Designing a minibinder for the branching enzyme GlgB

A phenylalanine sits in a loop of the target, 1,4-alpha-glucan branching enzyme GlgB, offering an aromatic ring amid many charged side chains. A 91-residue minibinder is modelled against this surface.

Target sequence: MADHETKRTTDEDTIKKWCEERGGQPATVAATGSKNDPGLLRIDFDDSDKDPGLTIIHWSAFFEAMKENELEFVYQEHTKDGDISRFCKFVSKE

Starting binder: EPEFLTVDIYANDYNKKILFVEVYDDKQKLLKKSSVEVEDTSKLSKKEQLKIGLKEALKVLKEYPDYEELGFTFLSDPHFKAVITLKKKLQ

All structures and effects described here come from computation, and real binding may differ. Each mutant is compared with the parent sequence, the best design so far. Residues belong to the binder unless marked as the target's.

What do Y14E and K81V do together? Loop residue Y14 rests against target E5 and K80 and hydrogen-bonds to the backbone of target H78. K81, in strand 5, bonds to the backbone of target C88.

Prediction: Affinity decreases, and the mutant cannot be placed reliably. Valine has no side-chain donor to replace lysine's, which may contribute.

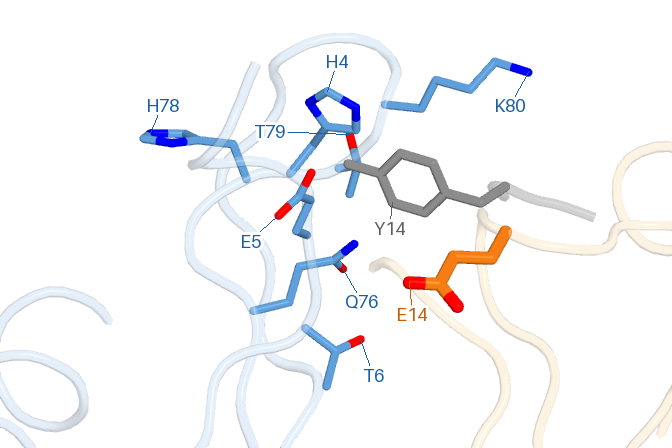
Y14E near target E5, H78 and K80, with the old side chain gray, the new one orange and target residues blue. The close-ups each come from a single predicted structure, whose polar contacts are dashed; the discussion ignores those that don't recur across predictions.

What if Y14E comes with F4Y and Y24W? F4, in strand 1, touches target T32, while Y24, in strand 2, hydrogen-bonds to target K89.

Prediction: Affinity decreases. The binding geometry is uncertain, so loss of the Y24 hydroxyl is only one possible cause.

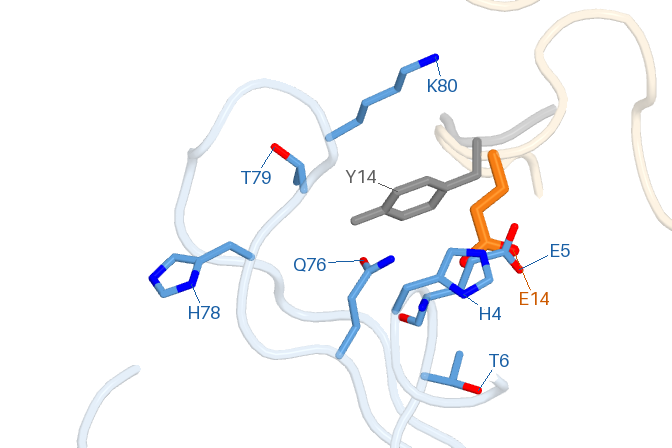
Y14E beside target H4, E5 and K80.

How does Y14E fare with Y10E and D66N? Y10, in strand 1, lies against target F87; loop residue D66 has no stable partner.

Prediction: Affinity decreases, with no dependable complex. Glutamate is plausibly a poor substitute for a ring beside target F87.

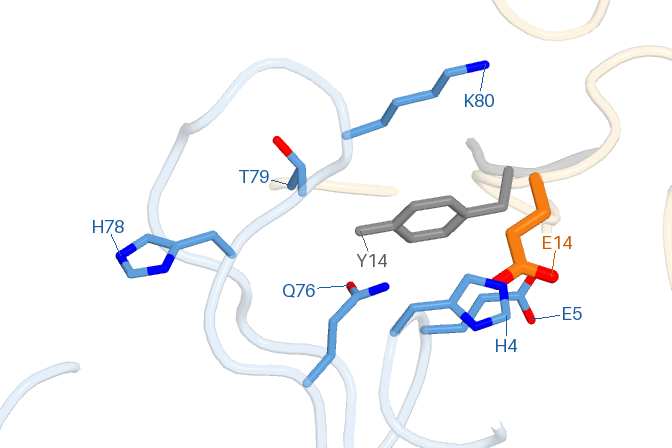
Y14E with target Q76, H78 and T79.

What follows from L58M and K81Q? L58, in helix 1, makes no lasting target contact, and K81 bonds to the backbone of target C88.

Prediction: Affinity increases greatly, and this mutant becomes the parent sequence. Q81 keeps the bond and also lies against target F87, while Y24 and Q28 gain contact with target V91. Neutral glutamine may suit a site flanked by target R86 and K89 better than lysine, although M58 could help indirectly.

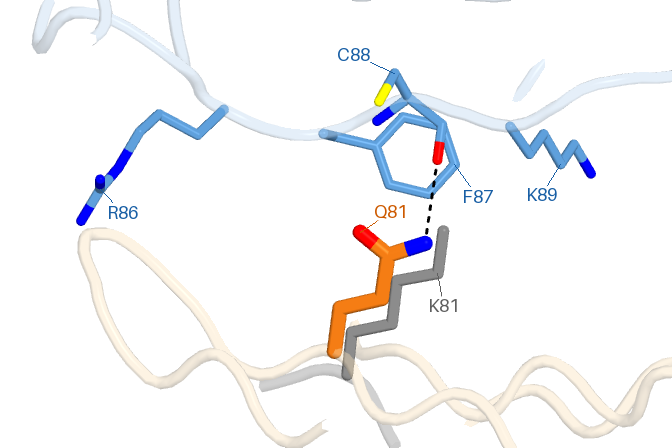
K81Q beside target F87 and C88.

What about A11M, L70Y, P78N and Q81Y? A11, in strand 1, has no regular partner, and L70, in strand 4, grazes target T32 and D51. Loop residue P78 touches target T79, and Q81 meets target F87 and C88.

Prediction: Affinity decreases sharply, and no reliable arrangement emerges. Three larger side chains may crowd the fold or interface.

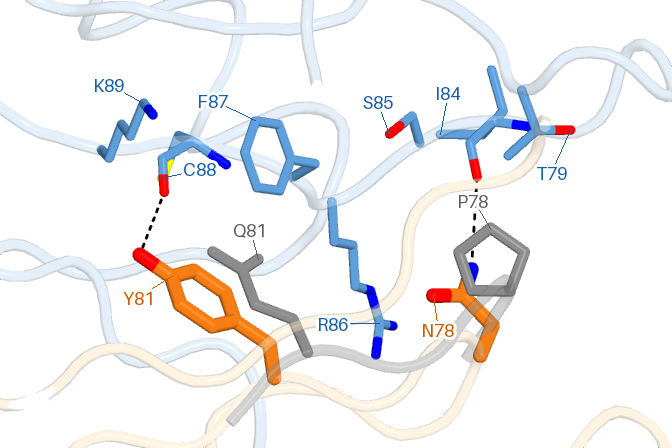
Q81Y and P78N near target T79, F87 and C88.

What happens with F4N, Y14E and K16D? F4 touches target T32, Y14 touches target H4, E5 and K80, and loop residue K16 brushes target D81.

Prediction: Affinity increases, and all three changes carry forward. N4 still meets target T32, E14 has no steady contact, and D16 forms a salt bridge with target K80. Reversing the charge beside that lysine probably helps. Y14E, shared by three earlier losers, can evidently be tolerated.

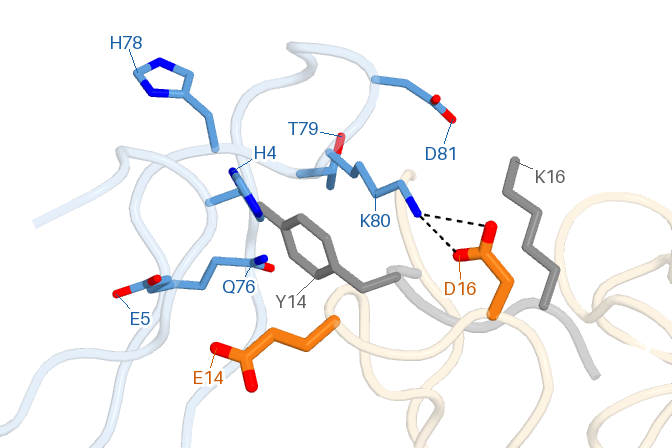
Y14E and K16D near target H4, K80 and D81.

How do N4F, Y10R and F72D compare with the parent sequence? N4 contacts target T32, Y10 contacts target F87, and F72, in strand 4, pairs backbones with target D51.

Prediction: There is a large decrease in affinity, without a trustworthy complex. Replacing two rings with charges may disturb packing, and aspartate generally suits strands poorly.

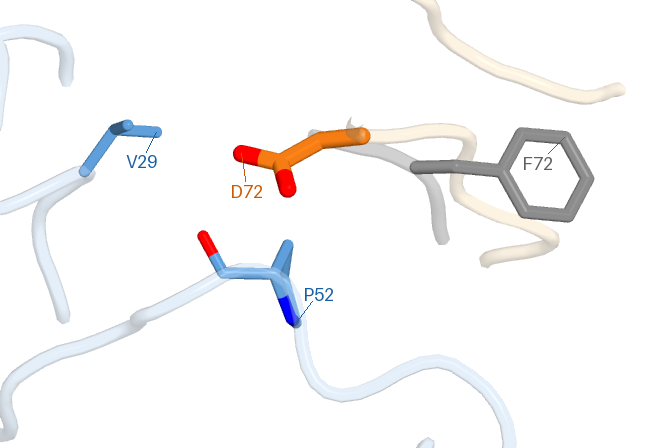
F72D near target V29 and P52.

What if N4F comes only with E1Q? N4 touches target T32, while E1, at the chain's tip, has no consistent contact.

Prediction: Affinity is about unchanged, and the parent sequence stays. F4 also touches target T32, and H79 regains a bond to target S85. Position 4 seems to accept either side chain.

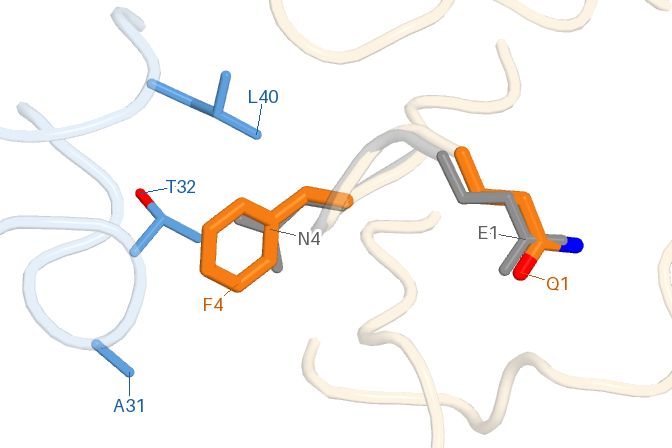
N4F and E1Q with target A31, T32 and L40.

What do D26S, F72I, T73F and F74L do? Loop residue D26 skims target L40. Along strand 4, F72 and F74 pair backbones with target D51 and D49, and T73 touches target K50.

Prediction: Affinity decreases steeply. F73 reaches target V29, D51 and L54, but both backbone pairings disappear. The original side chains probably hold the strand in position for those bonds.

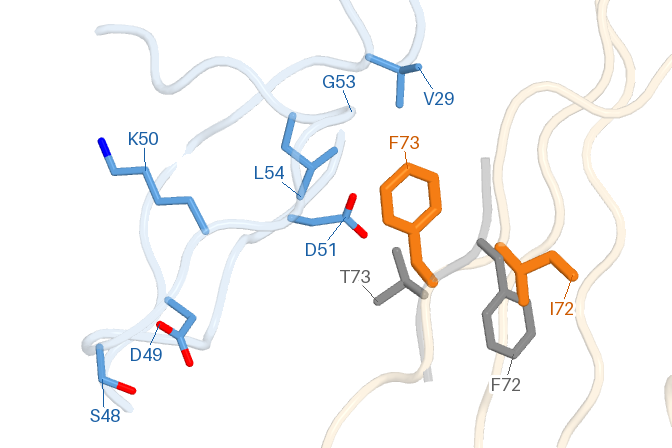
T73F and F72I beside target D49, K50, D51 and L54.

What is the effect of N4E, T73D and Q81K? N4 meets target T32, T73 meets target K50, and Q81 meets target F87 and C88.

Prediction: Affinity decreases greatly. All those contacts persist, with E4 adding target L40 and D73 adding target L54, so contacts do not explain the loss.

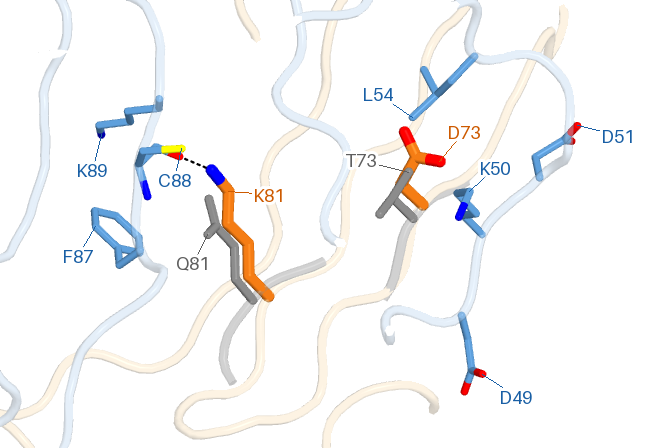
T73D and Q81K near target K50, L54, F87 and C88.

How do N4F, N12D, D13S and E69V fare? N4 touches target T32, and loop residue D13 hydrogen-bonds to target Q76 and K80. Neighbouring N12 and strand 4's E69 lack stable partners.

Prediction: Affinity increases, making this the parent sequence. F4 retains its contact, S13 only grazes the target, and D12 and V69 remain unengaged. The benefit may be indirect, since E14 now bonds to target H4 and helix residue K46 forms a salt bridge with target D49.

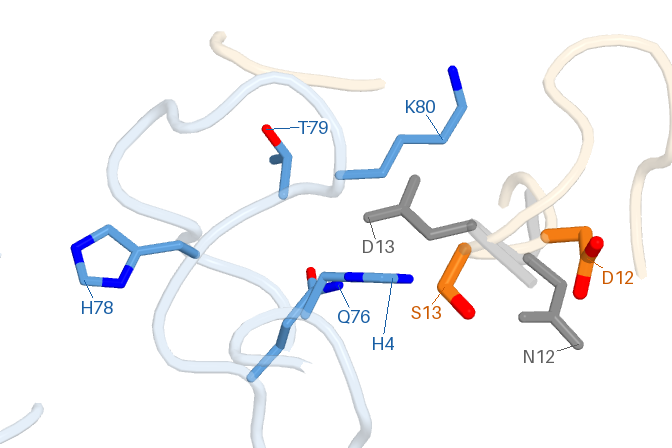
D13S and N12D near target H4, Q76 and K80.

What comes of E14D, K46D, D77Q and H79F? E14 bonds to target H4 and K46 to target D49. In the loop after strand 4, D77's backbone bonds to target R86, while H79 bonds to target S85 and touches target F87.

Prediction: A large decrease in affinity follows. D14 and Q77 keep their bonds, but the salt bridge goes, and F79 trades its hydrogen bond for contact with target T79. Those two lost polar links are likely contributors.

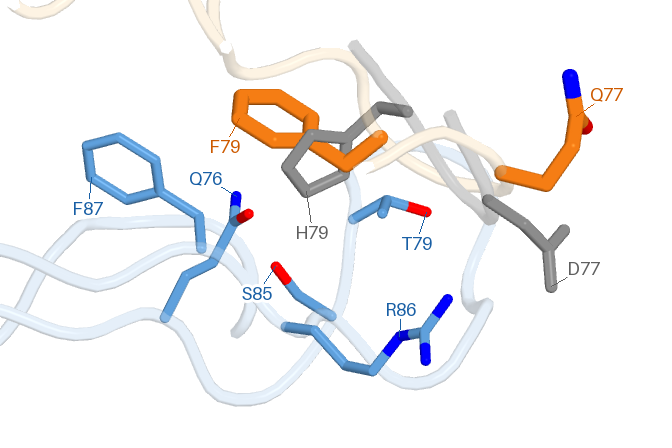
H79F and D77Q beside target S85, R86 and F87.

What about S13D, E22Y and L75Q? S13 lightly contacts target H4, Q76 and K80. E22, in strand 2, pairs with target K89, and L75, in strand 4, nestles against target F45, S48 and R86.

Prediction: Affinity decreases strongly, although D13 and Q75 gain hydrogen bonds. Losing E22's salt bridge and putting a polar amide beside target F45 may outweigh them.

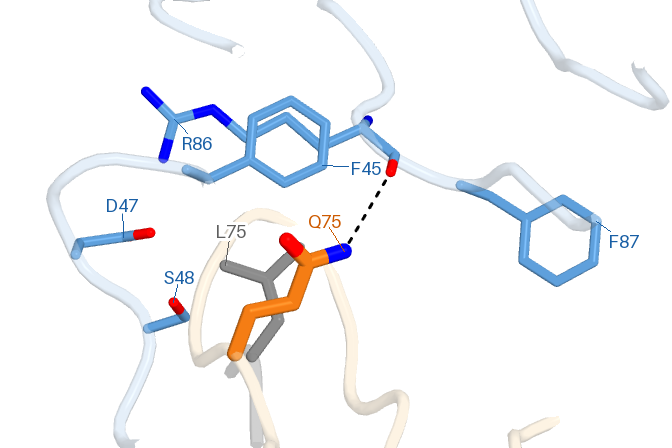
L75Q among target F45, S48 and R86.

How does the binder respond to E3K, Y10F, D77E and T85Y? Loop residue E3 has no steady partner, Y10 touches target F87 and bonds to target K89, and D77's backbone bonds to target R86. T85, in strand 5, bonds to target R42.

Prediction: Affinity decreases. Y85 keeps its bond and adds contact with target V29, but F10 cannot bond to target K89, and T6 loses its bond to target R42. The missing hydroxyl or the added bulk could be responsible.

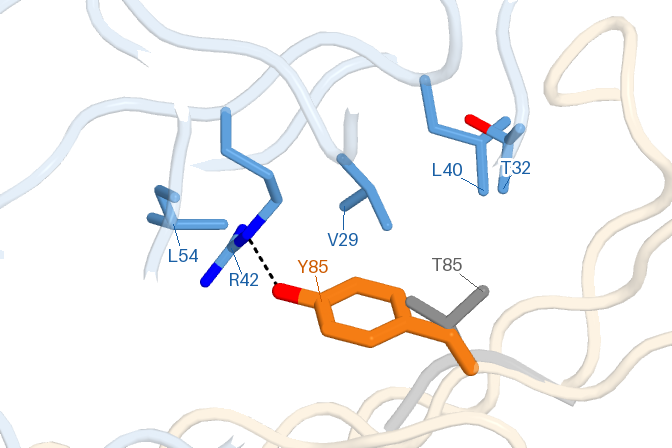
T85Y near target V29 and R42.

What do E14D, T73V and T85S yield? E14 bonds to target H4, T73 touches target K50 and L54, and T85 bonds to target R42.

Prediction: The result is a decrease in affinity. D14 and S85 preserve their bonds, but V73 merely brushes target D51, and L75 loses target S48 and R86. Strand 4 may sit less snugly.

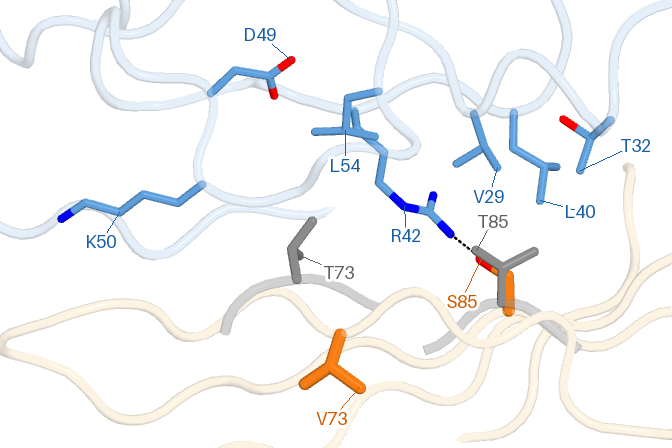
T85S and T73V near target R42, K50 and L54.

What happens with D16P, Y24W and T73F? D16 pairs with target K80, Y24 bonds to target K89 and touches target V91, and T73 contacts target K50 and L54.

Prediction: Affinity decreases. W24 keeps its neighbours without the hydrogen bond, F73 lies against target R42 and K50, and P16 has no salt bridge. Extra aromatic surface apparently fails to replace the polar links.

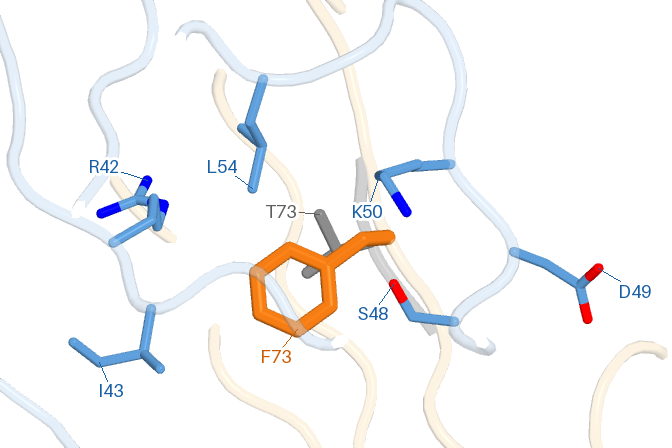
T73F beside target R42, K50 and L54.

How do K27Q, K29Q and T73E fare? Both loop lysines graze target S92, K27 also skims target L71, and T73 touches target K50 and L54.

Prediction: Affinity holds roughly level, so the parent sequence stays. E73 keeps both contacts and adds a salt bridge to target R42, perhaps offset by the cost of shedding water from its charge.

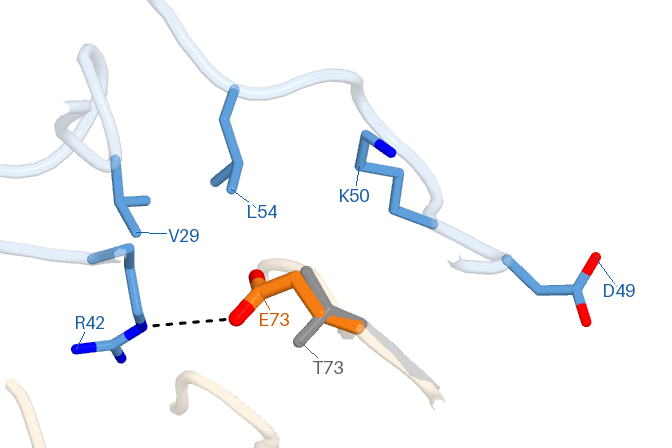
T73E with target R42, K50 and L54.

The best design is the eleventh mutant, with predicted affinity far above the start. It carries N12D, D13S, Y14E, K16D, L58M, E69V and K81Q.

Final binder: EPEFLTVDIYADSENDKILFVEVYDDKQKLLKKSSVEVEDTSKLSKKEQLKIGLKEAMKVLKEYPDYEVLGFTFLSDPHFQAVITLKKKLQ

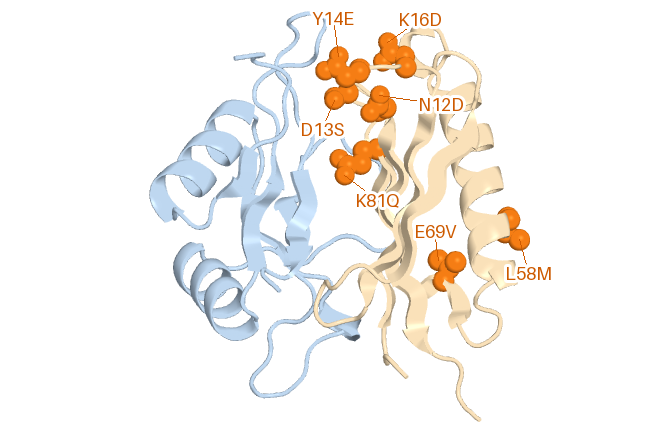
The final complex, with the target pale blue, the binder pale orange and side chains that differ from the start as orange spheres.

The predictions favor a binder whose strand 4 pairs backbones with target D49 and D51, with phenylalanines at 72 and 74, threonine or glutamate at 73, and hydrophobic leucine at 75. Around target F87, they favor side chains that both pack and hydrogen-bond: Y10, H79 and Q81. They also favor complementary partners for the target's charges: D16 for target K80, E22 and the Y24 hydroxyl for target K89, K46 for target D49, and T6 and T85 for target R42. Position 4 accepts phenylalanine or asparagine.

The predictions argue against charges in place of the rings at 10 and 72, a bulky ring at 73, and giving up salt bridges or hydrogen bonds for extra packing. Every mutant combines changes, so these preferences for individual positions remain inferences.